How do you cover a strip of oily side chains while accommodating the charges along its edges? That is the problem posed by this largely helical site on an NFYB/HAP3 family transcription factor subunit.

Target sequence: MARLPKAPFEKILKDSAKDVRVSGSAARELSELMEEISKDIASDAAELARHASRKTILREDVRLASKRRR

Starting minibinder, 92 residues: SFEEETAGLSPREKEIKALEYEKDVVEVMENITIWAIRILKRRLRRAEADGSKKGKARAKELKGMIKLAKKVLKILQEMIEDLEEMIEEVKS

The two are predicted to dock like this:
Amino acid sequence: MARLPKAPFEKILKDSAKDVRVSGSAARELSELMEEISKDIASDAAELARHASRKTILREDVRLASKRRR
Amino acid sequence: SFEEETAGLSPREKEIKALEYEKDVVEVMENITIWAIRILKRRLRRAEADGSKKGKARAKELKGMIKLAKKVLKILQEMIEDLEEMIEEVKS
């Protein structure tokens, strides 16, 4: 749960990029930004687990971390 | 894992848990996309303030990326709505 599920997300992005008619480099930049955000969320989720004195990152930790910067 | 979380549950309970798992994954993707849009809008404001030829070209590129991200966001939100309906149907 701590990492982005790549196959469905990438397919949605690829299909949407054709529909919106953006360049390959623009779509790649957006994908790279989303990957960076995903890594930040994983790091925040690990911190939430550690704060709760747990070794295991829970699905809820990831969900809460993803909402923190909204 | 899903198997560990669902051990001992009925088939109906397993189906609900599987749908909830999928919805949680899509919600994280939705939040990533919302974050990306906010960052891109901030970058767009900076590019527009630049006003140079390079700044104008960059702004056009960023507007395209924002349009793409908004399309992705709409798809993810529709998937969440569909999953919520499926969960409710199984529970009813």

All structures and outcomes here are computed rather than measured, with each effect inferred by comparing predicted interfaces. Each design applies its swaps to the working design, the best so far, which is initially the starting minibinder. Residues belong to the binder unless assigned to the target.

## Design 1

Problem: Arg38 grazes target Arg69, Glu61 sits near the like-charged target Glu29, and Leu76 brushes target Phe9 and Ile12. What do Arg38→Gln, Glu61→Lys and Leu76→Phe do?

Solution: Predicted binding is essentially unchanged, so the working design stays. Gln38 makes no lasting contact, Phe76 rests against target Phe9 and Ile12, and Lys61 hydrogen-bonds to target Ser25 and pairs with target Glu29. Arg43 loses its own salt bridge to that glutamate, so one pairing may simply replace another.

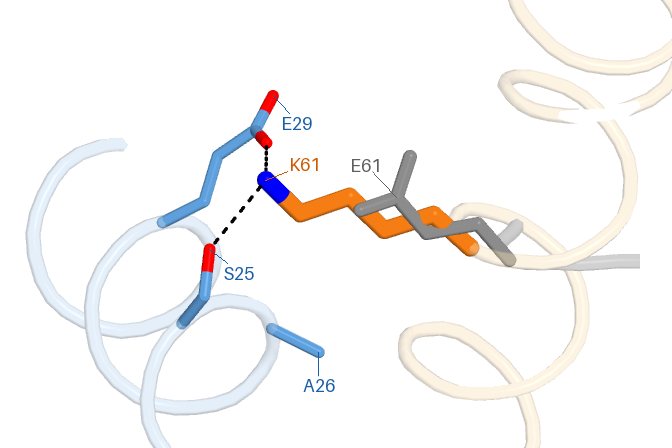
Glu61→Lys beside target Ser25, Ala26 and Glu29, with the old side chain gray, the new one orange and target residues blue. These views use one predicted model apiece and draw its polar contacts as dashes; the text counts only contacts that most of the models share.

## Design 2

Problem: Val28 touches target Val62 and Ser66, Ile39 target Leu33 and Ile37, and Met65 target Ala26 and Glu29. What follows from Val28→Gln, Ile39→Val and Met65→Lys?

Solution: The swaps are predicted to weaken binding sharply. No reliable bound arrangement emerges, so contacts cannot explain why, though lost nonpolar surface is plausible.

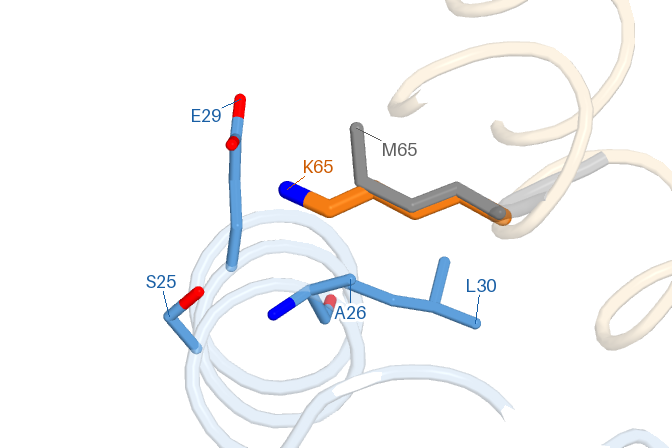
Met65→Lys, laid onto the earlier pose, near target Ala26 and Glu29.

## Design 3

Problem: Ile32, on helix 2, nestles among target Phe9, Met34, Ile37, Ser38 and Ile41. On helix 3, Leu68 meets target Leu13, Ser16, Ala17, Ala27 and Leu30, while Lys71 pairs with target Asp19. How do Ile32→Tyr, Leu68→Glu and Lys71→Tyr fare?

Solution: They are predicted to diminish binding greatly, and the binder cannot be placed with confidence. Crowding at position 32 and a buried charge at 68 are both possible causes.

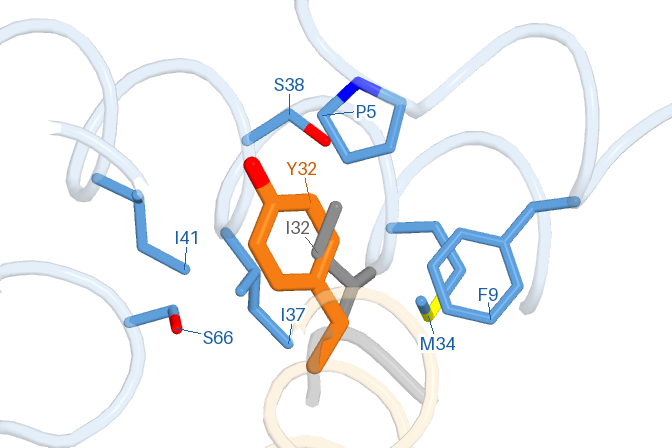
Ile32→Tyr among target Phe9, Met34, Ile37 and Ile41.

## Design 4

Problem: Ala36 touches target Leu33, Lys71 contacts target Ser16, Asp19 and Val20, and Leu76 skims target Phe9 and Ile12. What about Ala36→Ser, Lys71→Ile and Leu76→Lys?

Solution: This set is predicted to weaken binding. Ser36 keeps its contact, but Ile71 retains only target Val20, and Val72 and Ile75 lose target Ile12, which Lys76 merely grazes. The missing salt bridge and a charge beside oily residues may both matter.

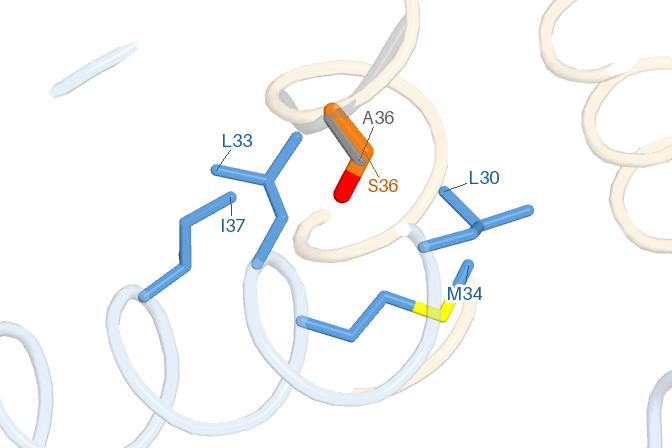
Ala36→Ser near target Leu30, Leu33, Met34 and Ile37.

## Design 5

Problem: Glu61 faces target Glu29, Ala69 sits against target Leu30, and Leu76 just reaches target Phe9 and Ile12. What comes of Glu61→Tyr, Ala69→Ile and Leu76→Phe?

Solution: Binding is predicted to diminish steeply. Tyr61 hydrogen-bonds to target Ser25 and Glu29, Ile69 adds target Met34, and Phe76 packs as in design 1, but Trp35, Met65 and Lys71 lose contacts. Since design 1 tolerates Phe76, bulk at 69 or 61 seems the likelier cause.

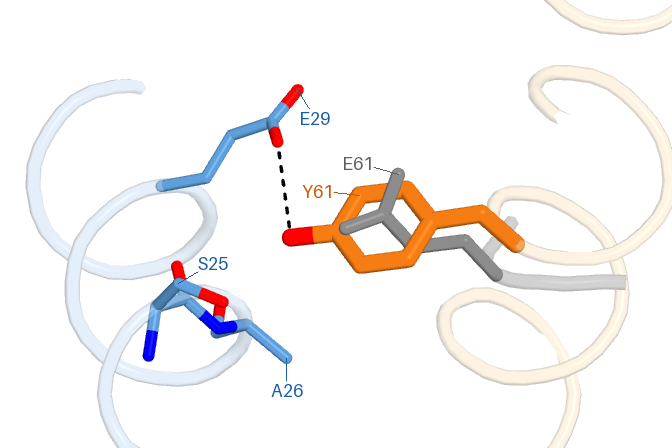
Glu61→Tyr beside target Ser25, Ala26 and Glu29.

## Design 6

Problem: Arg43 pairs with target Glu29, Leu68 lies between target Leu13 and Leu30, and Ile75 covers target Ile12. What do Arg43→Gln, Leu68→Phe and Ile75→Leu bring?

Solution: They are predicted to weaken binding greatly. Phe68 reaches target Val20 and Val22, but the salt bridge disappears, Leu75 makes only glancing contact, and Lys67, Lys71 and Val72 lose packing. The ring may displace helix 3.

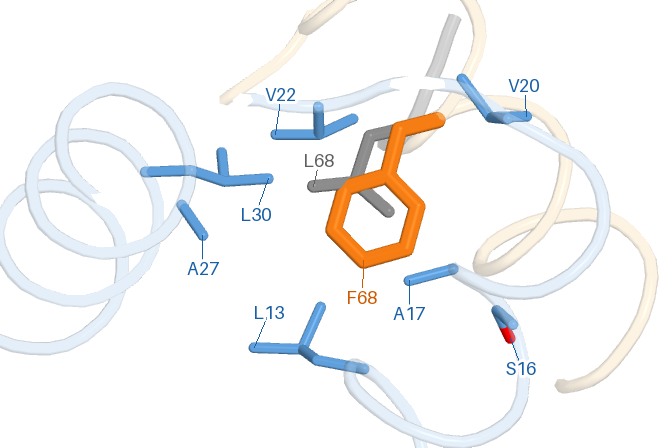
Leu68→Phe among target Leu13, Val20, Val22 and Leu30.

## Design 7

Problem: Val28 meets target Val62 and Ser66, Ala69 meets target Leu30, and Lys71 bridges to target Asp19. How do Val28→Gln, Ala69→Val and Lys71→His compare?

Solution: Together they are predicted to diminish binding sharply. Gln28 hardly engages, Val69 adds target Met34 while Ile32 loses it, and His71 trades the salt bridge for a hydrogen bond to target Ser16. Val25 and Met29 also leave target Pro5, suggesting that helix 2 sits less snugly.

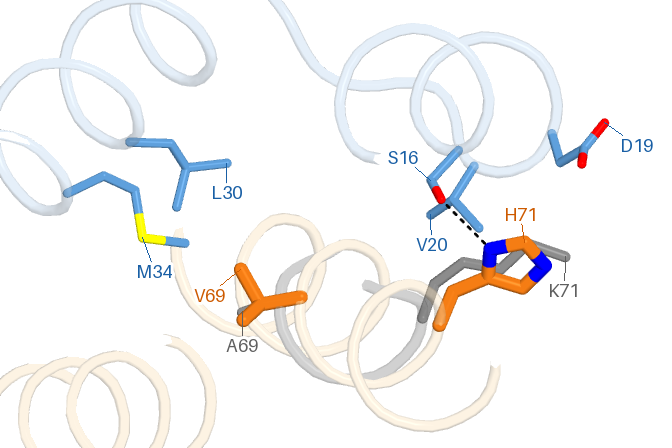
Lys71→His and Ala69→Val near target Ser16, Asp19, Leu30 and Met34.

## Design 8

Problem: Val28 contacts target Val62 and Ser66, Trp35 spans target Ile37, Ile41 and Arg69, and Leu68 fills the pocket beside target Leu13. What results from Val28→Met, Trp35→Glu and Leu68→Tyr?

Solution: Binding is predicted to weaken. Tyr68 hydrogen-bonds to the backbone of target Leu13, but its neighbours lose packing, Met28 scarcely makes contact, and Glu35 keeps only target Ile37. The losses probably outweigh the new bond.

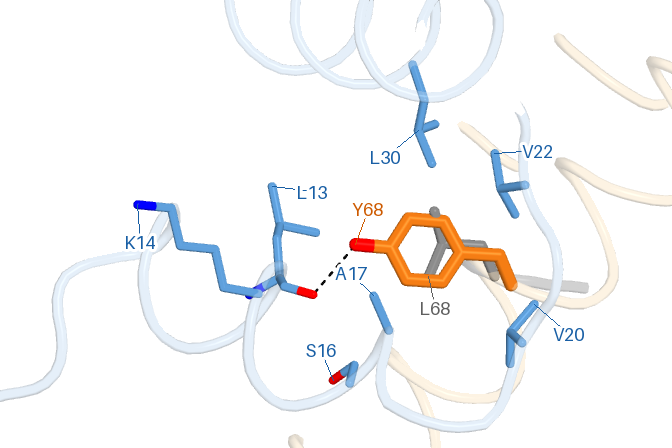
Leu68→Tyr beside target Leu13, Ser16, Ala17 and Leu30.

## Design 9

Problem: Tyr21 leans on target Arg59, Leu68 adjoins target Leu13 and Leu30, and Leu76 brushes target Phe9 and Ile12. What happens with Tyr21→Gly, Leu68→Tyr and Leu76→Met?

Solution: These swaps are predicted to diminish binding greatly. Tyr68 repeats its hydrogen bond and Met76 settles onto target Phe9 and Ile12, but Gly21 nearly loses touch, and Val25, Trp35 and Ala69 shed contacts. Glycine's flexibility may also loosen helix 2.

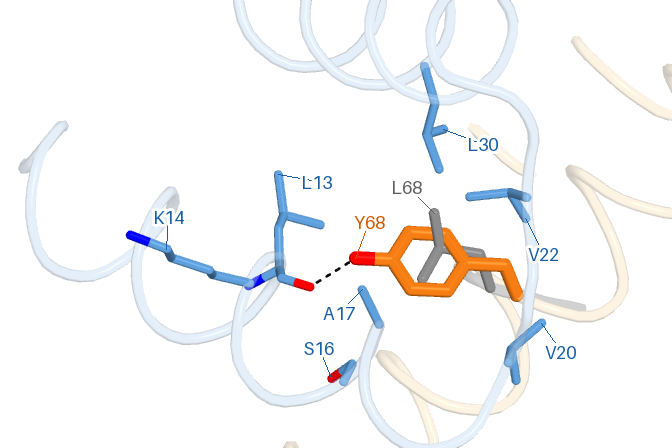
Leu68→Tyr among target Leu13, Val20, Val22 and Leu30.

## Design 10

Problem: Arg38 skims target Arg69, Ile39 covers target Leu33 and Ile37, and Leu68 sits against target Leu13 and Leu30. What do Arg38→Lys, Ile39→Val and Leu68→Tyr do?

Solution: They are predicted to weaken binding. Lys38 hydrogen-bonds to the backbone of target Arg70 but approaches its positive charge, and Val39 loses target Ile37. Tyr68 bonds as before while Lys71 and Val72 lose packing. Every Tyr68 design falls short, suggesting a poor fit, although none isolates it.

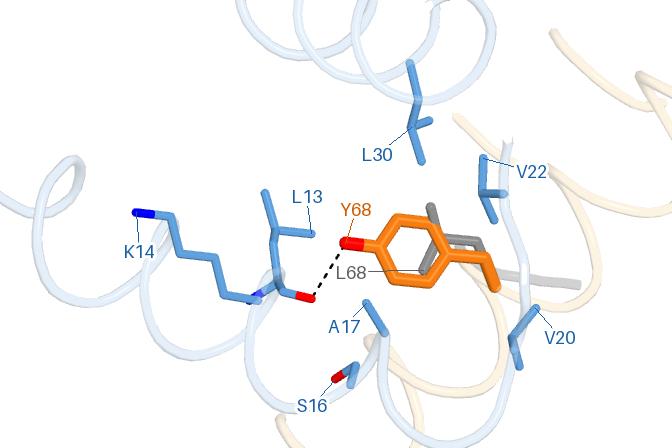
Leu68→Tyr near target Leu13, Lys14, Ser16 and Ala17.

## Design 11

Problem: Asn31 hydrogen-bonds to target Ser66, Ile39 touches target Leu33 and Ile37, and Met65 lies along target Ala26 and Glu29. How do Asn31→Glu, Ile39→Thr and Met65→Asn fare?

Solution: Binding is predicted to diminish sharply. Asn65 gains a hydrogen bond to target Glu29, but position 31 loses its own, Thr39 misses target Ile37, and Asp24 no longer pairs with target Arg59. Smaller polar residues probably cover this surface less well.

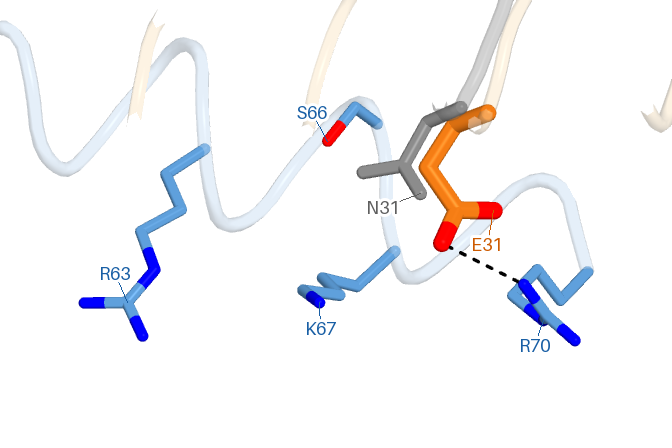
Asn31→Glu near target Arg63, Ser66, Lys67 and Arg70.

## Design 12

Problem: Val28 touches target Val62 and Ser66, Ile32 fills the hollow around target Phe9 and Ile37, and Met79 grazes target Ile12. What follows from Val28→Glu, Ile32→Ala and Met79→Ile?

Solution: The combination is predicted to weaken binding greatly. Glu28 keeps only target Val62, Ala32 keeps only target Ile37, and Asn31 loses its hydrogen bond, while Ile79 remains peripheral. Emptying the hollow is a likely contributor.

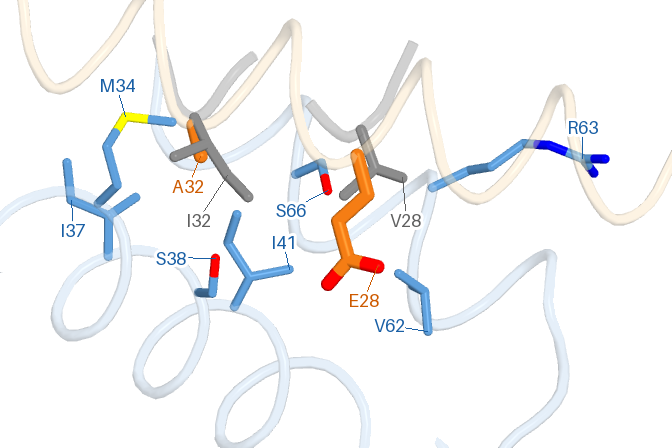
Ile32→Ala and Val28→Glu near target Met34, Ile37, Ile41 and Val62.

## Design 13

Problem: Arg38 brushes target Arg69, Glu61 neighbours target Glu29, and Ala69 contacts target Leu30. What about Arg38→Met, Glu61→Leu and Ala69→Gly?

Solution: They are predicted to diminish binding steeply, leaving no trustworthy complex whose contacts could explain it. Glycine might cost both packing and helix stability.

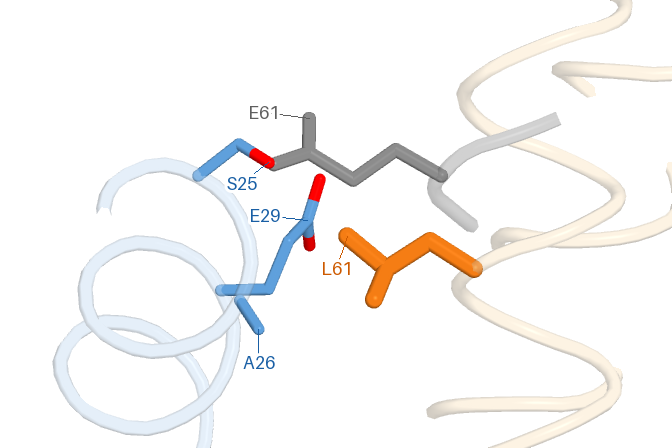
Glu61→Leu beside target Ser25, Ala26 and Glu29.

## Design 14

Problem: Tyr21 rests on target Arg59, Val25 on target Pro5, and Ile75 on target Ile12. What comes of Tyr21→Val, Val25→Thr and Ile75→Lys?

Solution: The swaps are predicted to boost binding, and all enter the working design. Each new residue keeps its predecessor's partner, while Lys17 comes near the like-charged target Arg59. These contacts do not explain the gain.

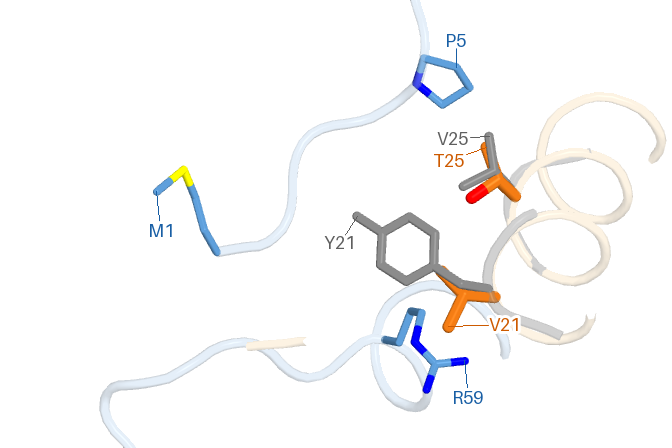
Val25→Thr and Tyr21→Val near target Met1, Pro5 and Arg59.

## Design 15

Problem: In the working design, Leu40 touches target Leu33, Lys67 target Val20, and Val72 target Leu13. How do Leu40→Phe, Lys67→Tyr and Val72→Ala compare?

Solution: Binding is predicted to weaken sharply. Phe40 adds target Leu30 and Tyr67 keeps target Val20, but Ala72 exchanges its packing for a backbone hydrogen bond to target Ser16. A gap at 72, or crowding by the rings, could be responsible.

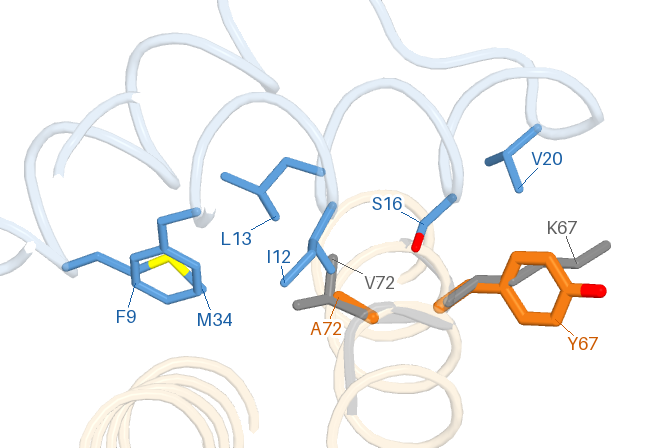
Val72→Ala and Lys67→Tyr near target Leu13, Ser16 and Val20.

## Design 16

Problem: Trp35 now contacts target Ile37, Arg69 and Arg70. Lys67 and Lys71 touch target Val20, and Lys71 pairs with target Asp19. What do Trp35→Ile, Lys67→Arg and Lys71→Val bring?

Solution: They are predicted to strengthen binding and are carried forward. Ile35 keeps the same partners, Arg67 hydrogen-bonds to the backbone of target Arg21, and Val71 lies against target Ser16 and Val20. Lys75 takes over the salt bridge to target Asp19. That may explain why losing Lys71 is tolerated here, since designs 3, 4 and 7 lack Lys75.

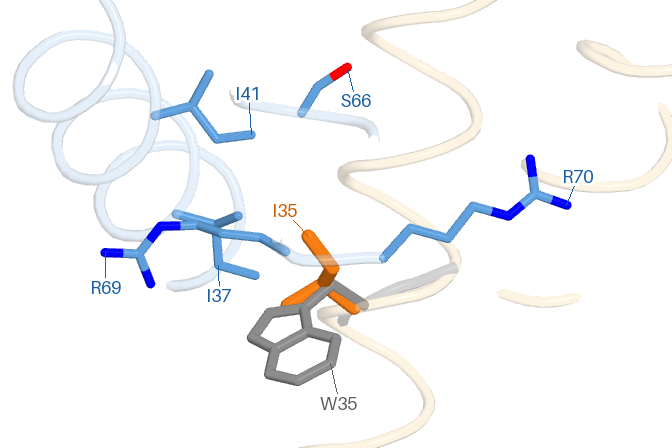
Trp35→Ile near target Ile37, Ile41, Arg69 and Arg70.

## What this target wants

Design 16 is the best overall and is predicted to bind far more strongly than the start. It carries Tyr21→Val, Val25→Thr, Trp35→Ile, Lys67→Arg, Lys71→Val and Ile75→Lys.

Final sequence: SFEEETAGLSPREKEIKALEVEKDTVEVMENITIIAIRILKRRLRRAEADGSKKGKARAKELKGMIRLAKVVLKKLQEMIEDLEEMIEEVKS

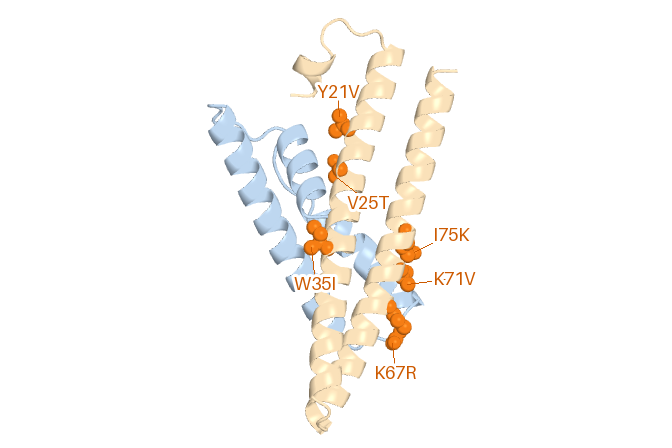
The final complex, with the target pale blue, the binder pale orange and side chains that differ from the start as orange spheres.

Because the swaps come in groups, preferences at single positions are inferences. The predictions favor aliphatic anchors: Ile32 among target Phe9, Met34, Ile37 and Ile41, and Leu68 between target Leu13 and Leu30. Nonpolar Val28, Ile39, Met65 and Val72 and the small Ala69 support them, and isoleucine suffices at 35.

At the edges, the predictions favor complementary charges: Glu5 and Asp24 for target Arg59, Arg43 and Arg58 for target Glu29, and a lysine for target Asp19. Asn31, Arg38 and Arg67 supply hydrogen bonds.

They disfavor designs with rings at the anchors, polar or shortened side chains in the supporting core, bulk at 69, or glycine within the contacting helices. A new hydrogen bond seldom appears to repay lost packing.